The target is a nitroreductase domain-containing protein from Actinomycetes.

Target sequence: MTSTADDVSTLNFADLAFARHSVRAFLPDPVPADRLERVFVVAQQTASWCNAQSWRVDLTGPLTTRRLADALLEDVRSNPAGGSDIPPPASYENEYADRRRGSGYALYNALGIERGDRPGRTRQMLRNYEFFGAPHVAIVSSPAALGPYGYVDCGGFVANVLNAAQSLSIGAIAQAAVVLRPRAVRSVLAIPEDRHLVCGIALGFEDLAHPANAFRTERATIEETVRIHP

Starting nanobody, numbered sequentially along its chain: EVQVVESGGGLVQPGGSLRLSCAASGFTLLSQAYQMGWYRQAPGNQHERVAIITRDGLTYYPDSVKGRFTISRDNAKNTGYLQMNSLKSEDTAVYYCATLVVESGLSPRTYWGQGTQVTVSS

Co-folded model of the target and the binder:
């Protein structure tokens, strides 16, 4: 048993940031509990306003993940409007609309889902509620009382969960769709009403053969997002 | 050039064994392969994952091959392996090595070999 202790070299942060990508099809194999714990130990180092550390995680094993998926799919049927603790954008405009459209098109093109194929697009949307086949889900919540800055801090935490997972060769995808059904999520995980659901994160091992994993999203240039005031 | 090349396929009788190799070049399995896997495809079917090994050495198998197939790697030889024992006719397929490779400054890509035929037949 000598080679299983091989020192896996650590990527520098820049290379890690380039390596991290959203996984949209997972193998069913569970991630060992100690590996999942390490993800969250690393992510706990996230900075927060006043060190408030607004995030709380409800992390599932495979059985609870299935129960949650079943509850979400039933909620789609019985409560089609859904809801949210944090209202999503009413619309996307200008470059934000262009980027949203581009990423959606890239996914459908990778899957061979044509424009006008409503059943295909509906099936792909429902994959969100099945967590793309992942065996684990982390639901991130913030106290309602901390308001928007609690959500900002959770955003940093989510980014660090994603990077920590990548560093441990665990596939991940952050998703809003599941927290737009807070009734279903709360019914399974017993998350208190005084915490707002911020984000879901599916975790598992990537299915390398699935075409949903064959594309990468483009990034805006630095000139588009950073303005320097000498 | 980043590539993987499979070898070791062939014709074998039911109950027999084969060892497939996946020789990696242009990248280092230990440091750059975030996942290595073996997939198989029979005509008219999609790829079926038959084994993965994670960067830190964990291995996983579907029930259809668990206990019969073993994935491993030899980092010194930069080569992955699939040991297939107790072969059945249902194992007849083209076997592919697939590796998720992290390259500096780039999003990771999956590299596939050309495949090696395994035929289990009397």
């Amino acid at each position: 048993m000598t080679s299983t202790a091989d020192d896996v070299s650590t990527l520098n942060f820049a290379d890690l940031a380039f390596a991290r990508h959203s996984v949209r099809a997972f193998l069913p194999d569970p991630v060992p509990a100690d590996r999942l714990e390490r993800v969250f130990v690393v992510a706990q180092q996230t900075a927060s306003w006043c060190n408030a550390q607004s995030w709380r995680v409800d992390l599932t094993g495979p059985l609870t993940t299935r129960r949650l998926a079943d509850a979400l799919l039933e909620d789609v049927r019985s409560n089609p409007a859904g809801g949210s603790d944090i209202p999503p954008p009413a619309s996307y405009e200008n470059e934000y609309a262009d980027r949203r459209r581009g990423s959606g098109y890239a996914l459908y093109n990778a899957l061979g889902i044509e424009r006008g194929d409503r059943p295909g697009r509906t099936r792909q949307m429902l994959r969100n509620y099945e967590f793309f086949g992942a065996p684990h889900v982390a639901i991130v919540s913030s106290p309602a009382a901390l308001g928007p800055y609690g959500y900002v801090d959770c955003g940093g935490f989510v980014a660090n969960v994603l990077n920590a997972a990548q560093s441990l060769s665990i596939g991940a995808i952050a998703q809003a769709a599941v927290v737009l059904r807070p009734r279903a999520v709360r019914s399974v995980l017993a998350i208190p009403e005084d915490r707002h659901l911020v984000c879901g994160i599916a975790l598992g091992f990537e299915d390398l053969a699935h075409p949903a994993n064959a594309f990468r999203t483009e990034r805006a240039t630095i000139e588009e997002t950073v303005r320097i005031h000498p | 050039e980043v590539q993987v090349v499979e070898s070791g396929g062939g014709l074998v009788q039911p109950g027999g064994s084969l060892r497939l190799s996946c020789a990696a070049s242009g990248f280092t399995l230990l440091s750059q392969a975030y996942q290595m896997g073996w997939y198989r495809q029979a005509p008219g079917n999609q790829h079926e994952r038959v084994a993965i090994i994670t960067r830190d050495g964990l291995t996983y198998y579907p029930d259809s091959v668990k206990g019969r197939f073993t994935i491993s790697r030899d980092n010194a030889k930069n080569t992955g392996y699939l040991q297939m024992n107790s072969l059945k006719s249902e194992d007849t397929a083209v076997y592919y090595c697939a590796t998720l490779v992290v390259e500096s400054g780039l999003s990771p890509r999956t590299y596939w070999g050309q495949g090696t035929q395994v035929t289990v037949s009397s």

Every structure and effect below was called from a computed prediction of the interface, with nothing measured in a lab.

The first variant assessed was S107P, and its predicted binding was weaker than that of the starting design, which remained the reference. In CDR3, both serine and proline lay against target R216, but binder R55 lost its hydrogen bond to the side chain of target S9. Proline may have restricted the loop unfavorably.

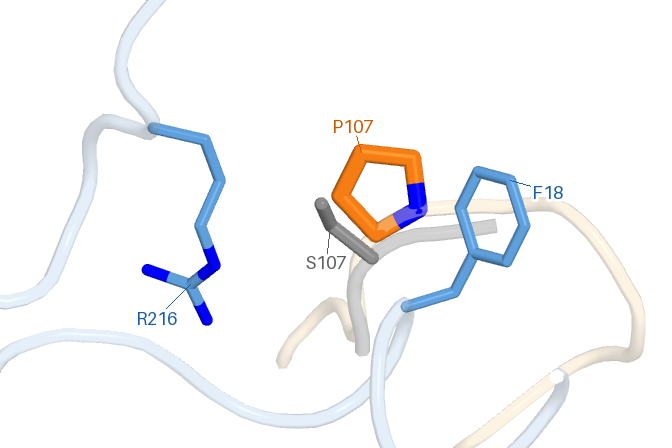
S107P beside target F18 and R216, with the old side chain gray, the new one orange and target residues blue. Throughout, dashed lines are the polar contacts of just the one model drawn; the text follows the consensus of the predictions, so the two can differ.

Relative to the reference, D56Q made the predicted interaction far weaker. The CDR2 aspartate had formed a salt bridge with target R35, which neutral glutamine cannot reproduce. Losing that charge is the likely cause, although the variant could not be placed reliably enough to read its contacts.

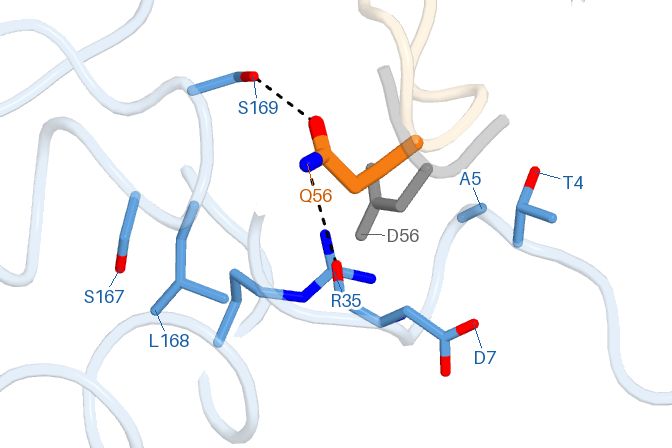
D56Q with target residues including D7, R35 and S169.

In silico, the affinity of T54L improved over the reference. Threonine at this CDR2 position had touched target F205, while leucine reached both F205 and S169, probably covering the aromatic ring better with its larger nonpolar side chain. Binder R55 again lost its bond to the target S9 side chain, suggesting that bond was dispensable. T54L became the reference.

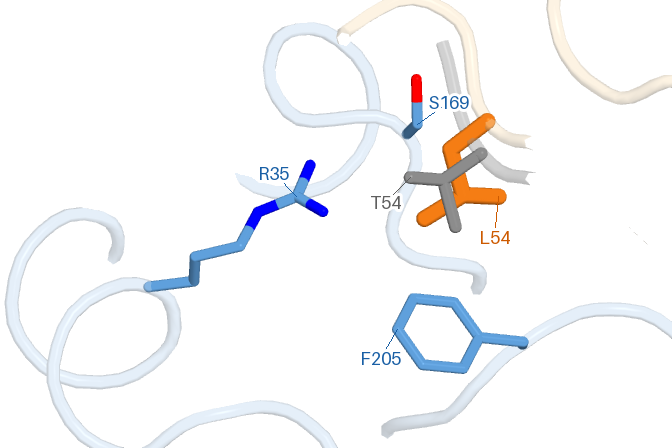
T54L with target R35, S169 and F205.

Under L30I/L106F, predicted affinity held steady. I30 in CDR1 met target V8, where leucine had lacked a consistent partner. F106 in CDR3 only grazed target F18 and A19, much as leucine had grazed F18, so the ring apparently found little to cover. Neither swap was kept.

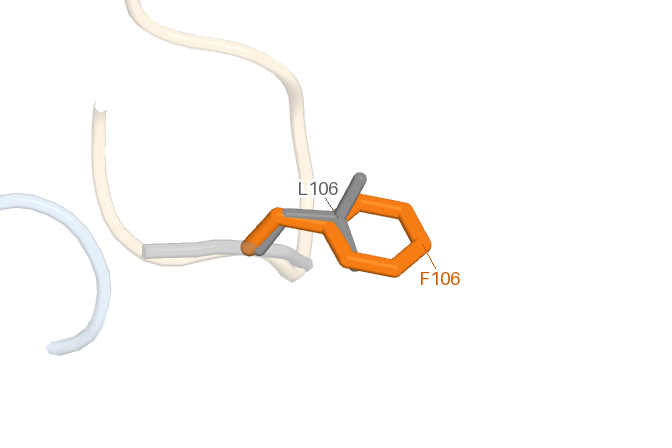
L106F, with no target residue near enough to draw.

The bottom line on Y34L was improved predicted binding, and it became the reference. The CDR1 tyrosine had rested against target Q166, whereas leucine only brushed L11, A19 and Q166. Binder V102 also lost contact with target A19. These sparser contacts do not explain the gain.

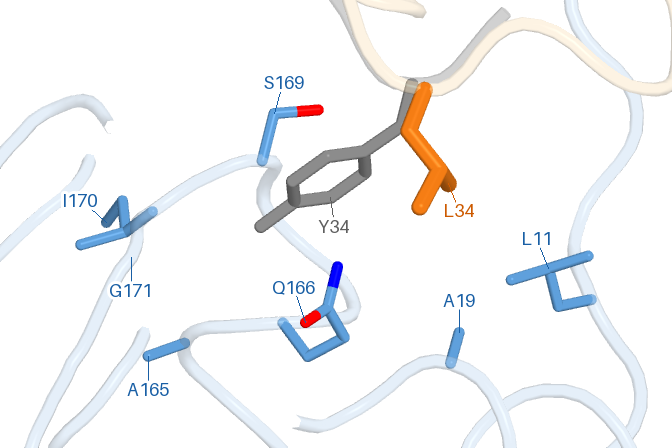
Y34L among target residues including L11, A19, Q166 and S169.

When L30I/L106Y was assessed, its modelled binding was on par with the reference, which stayed. I30 kept leucine's contact with target D7 and added V8, while Y106, like leucine, scarcely reached target F18. This pairing of isoleucine with an aromatic residue again brought no net benefit.

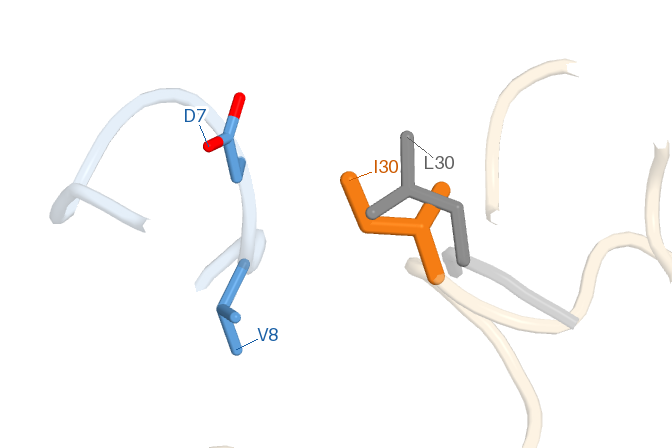
L30I with target D7 and V8.

Compared with the reference, Y60A/P108S made the predicted interaction stronger, and both swaps were carried forward. In CDR3, serine kept proline's contact with target A19 and its backbone hydrogen bond to R216. Its hydroxyl added bonds to target H21, R216 and the A19 backbone.

In CDR2, A60 retained target D29 but gave up the tyrosine's contact with F205, while binder L58 settled against target P32 and F205. The backbone of binder L34 also gained a hydrogen bond to target S169. The serine's polar network is a plausible source of the gain, but neither swap was tried alone.

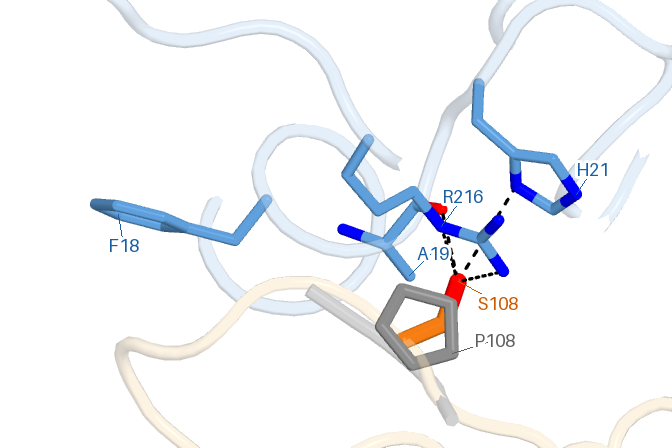
P108S with target F18, A19, H21 and R216.

With T110Y, computed affinity stayed level, and the swap was dropped. The CDR3 threonine had touched target L208. Tyrosine kept that contact, lay along target E206, N213 and R216, and hydrogen-bonded to E206, R216 and the N213 backbone. The cost of stripping water from these polar groups may have offset the new bonds.

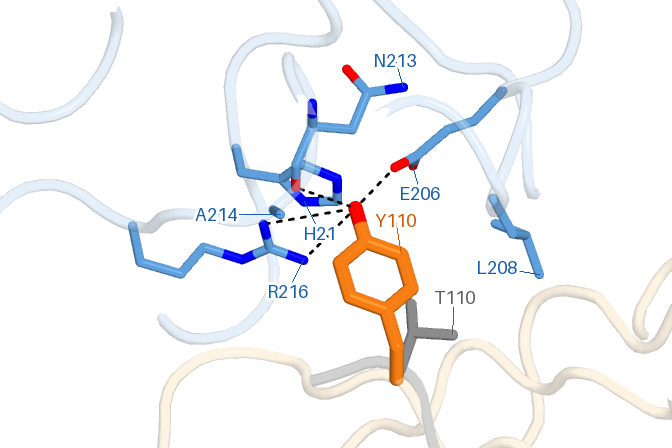
T110Y with target residues including E206, L208, N213 and R216.

The verdict on L34Q was that predicted binding was unaffected, so leucine stayed. Glutamine lost the contact with target Q166 but preserved the hydrogen bond to S169, which came from the binder's backbone. Binder W112 also lost contact with target L208. Leucine's nonpolar character therefore seemed inessential here.

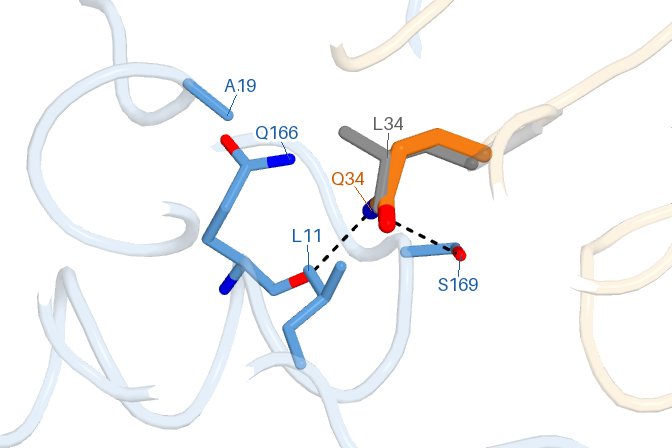
L34Q with target L11, A19, Q166 and S169.

For G105I, the binding predicted was far weaker than that of the reference. Glycine in CDR3 had lightly touched target D15 and F18, and isoleucine skimmed only F18. So small a contact change does not account for the drop. The loop may need a backbone shape that glycine adopts easily and a branched residue resists.

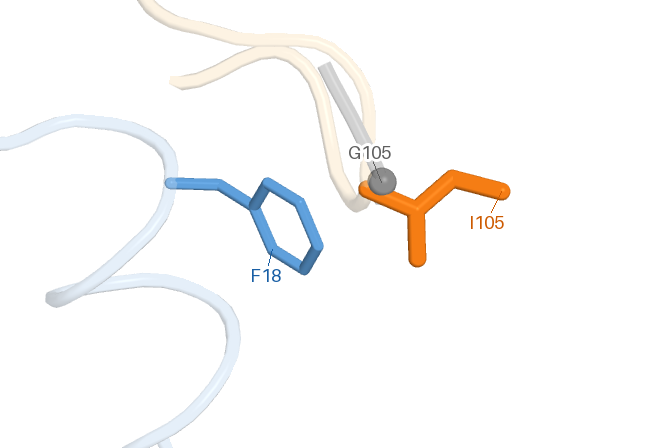
G105I beside target F18.

Against the reference, L34F/S107N left the modelled interaction neither stronger nor weaker. F34 kept the contact with target Q166 and the backbone bond to S169, and it also pressed against L11, A19 and S169. N107 stayed against target R216 and added a hydrogen bond to the F18 backbone. The pair was not kept, but the tolerance of phenylalanine suggests that bulk alone did not explain tyrosine's poorer showing at position 34.

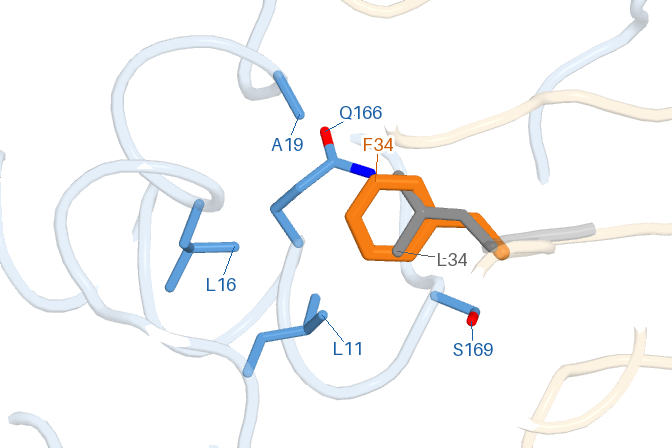
L34F with target L11, L16, A19, Q166 and S169.

In silico, the affinity of V102I matched the reference, and valine was retained. This CDR3 residue had contacted target L11, D15 and A19, and isoleucine kept L11 and A19. Either branched side chain appeared adequate for those nonpolar partners.

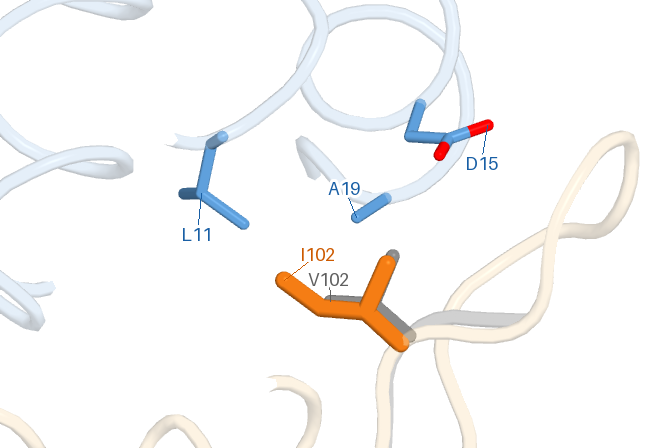
V102I with target L11, D15 and A19.

Under L30I/Q35I, expected affinity was essentially unchanged, and the reference stood. In CDR1, I30 contacted target D7, where leucine had only brushed V8 and S9. I35 stayed against target L208 but could not make glutamine's hydrogen bond to the E206 backbone. Binder Y39 gained a bond to target D207, so the loss may have been either minor or compensated.

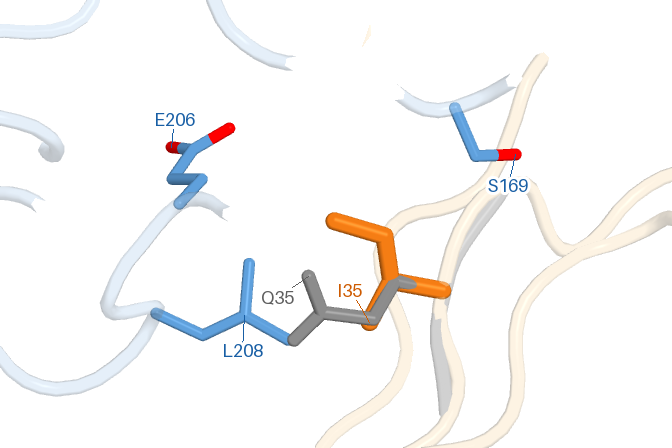
Q35I with target S169, E206 and L208.

The upshot of S31R was no real change in predicted binding, and serine stayed. This CDR1 position remained peripheral, exchanging glancing contact with target S9 and L11 for equally light contact with T10 and L11. The new charge formed no salt bridge, although binder R55 gained a hydrogen bond to the target V8 backbone.

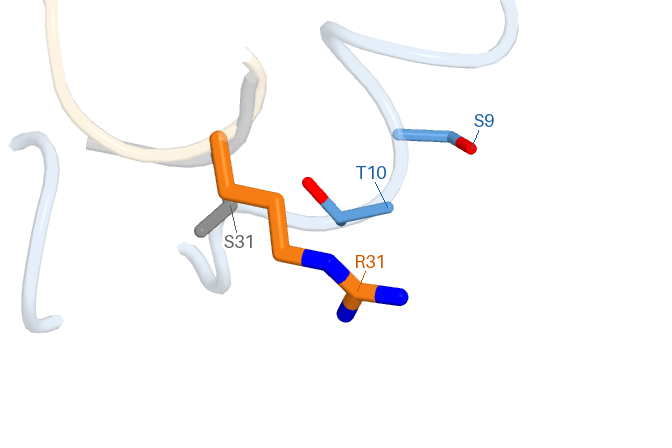
S31R with target S9 and T10.

On assessment, L106E had computed binding comparable to the reference and was not adopted. Both leucine and glutamate merely skirted target F18 and A19. Together with the earlier aromatic variants, this suggests that position 106 contributed little through its side chain.

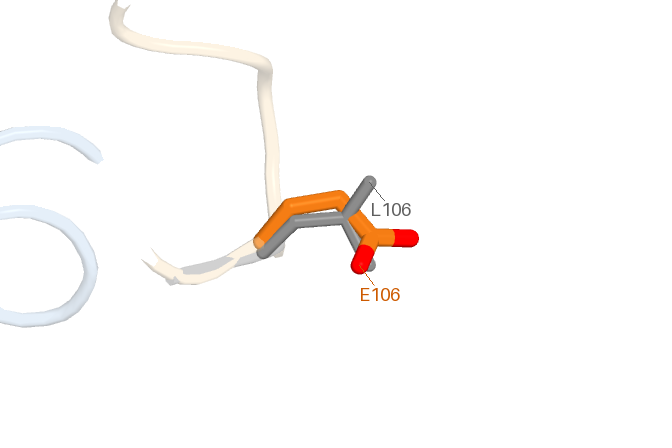
L106E, with no target residue within drawing range.

Relative to the reference, L34P/S108M weakened the predicted interaction. P34 kept the backbone bond to target S169 but lost Q166. M108 lay against target A19, H21 and Q166 and bonded to A19 and R216 through its backbone, but the serine hydroxyl's bonds were gone.

Elsewhere, binder R55 lost contact with target L11, as did binder L100 with target H21, while binder Y39 and S107 gained hydrogen bonds to target D207 and F18, respectively. Losing the hydroxyl may have been costly, but its effect cannot be separated from that of proline in CDR1.

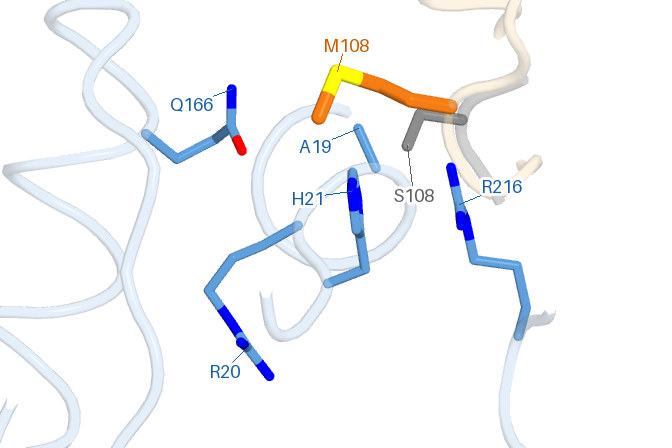
S108M with target A19, R20, H21, Q166 and R216.

In silico, the affinity of R55K/S107T was on par with the reference, which was retained. Lysine in CDR2 preserved the contact with target L11 and the hydrogen bond to the S9 backbone, losing the bond to the S9 side chain. T107 met target R216 as serine had. These conservative swaps apparently preserved what mattered.

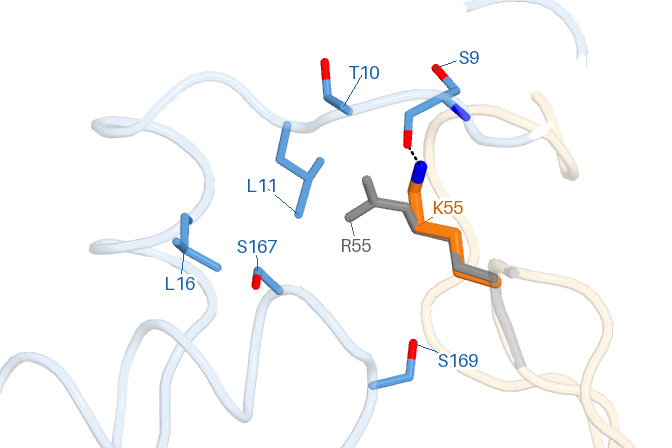
R55K with target residues including S9, T10 and L11.

The best design overall was Y34L/T54L/Y60A/P108S, with far better predicted binding than the start.

Its sequence: EVQVVESGGGLVQPGGSLRLSCAASGFTLLSQALQMGWYRQAPGNQHERVAIILRDGLTAYPDSVKGRFTISRDNAKNTGYLQMNSLKSEDTAVYYCATLVVESGLSSRTYWGQGTQVTVSS

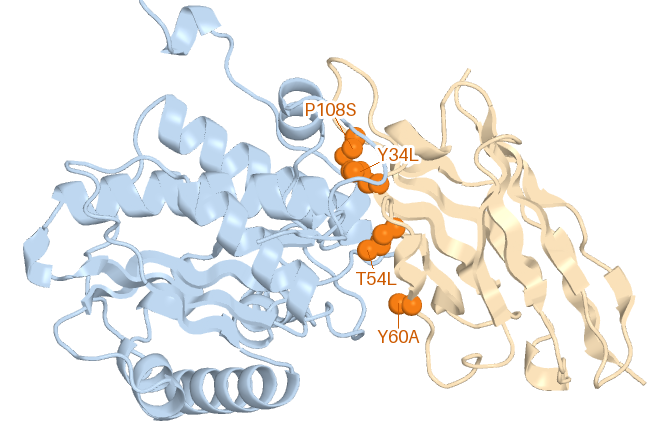
The whole final complex, with the target pale blue, the binder pale orange and the side chains changed by Y34L/T54L/Y60A/P108S as orange spheres.

Against this target, the predictions favored nonpolar cover for F205, supplied by binder I52, L54 and L58, with leucine preferred to threonine at 54. They also favored an acidic binder D56 opposite target R35, and glycine at binder position 105. A small hydroxyl-bearing residue at 108 suited target A19, H21 and R216, although its benefit was seen only together with alanine at 60. At binder position 34, leucine was preferred to tyrosine, and glutamine served about as well as leucine.

The framework also carried part of the modelled interface. Binder Y39, H47 and W112 covered the target's L208 and A209 patch, and binder R49 formed a salt bridge with target D29. These residues were never varied, so the case for keeping them rests on contacts alone.

The predictions argued most strongly against glutamine at binder position 56 and isoleucine at 105, and also against proline at 107 and the L34P/S108M pair. The swaps tried at 30, 31, 35, 55, 102, 106 and 110, some only in pairs, left predicted binding about the same, even when they added contacts.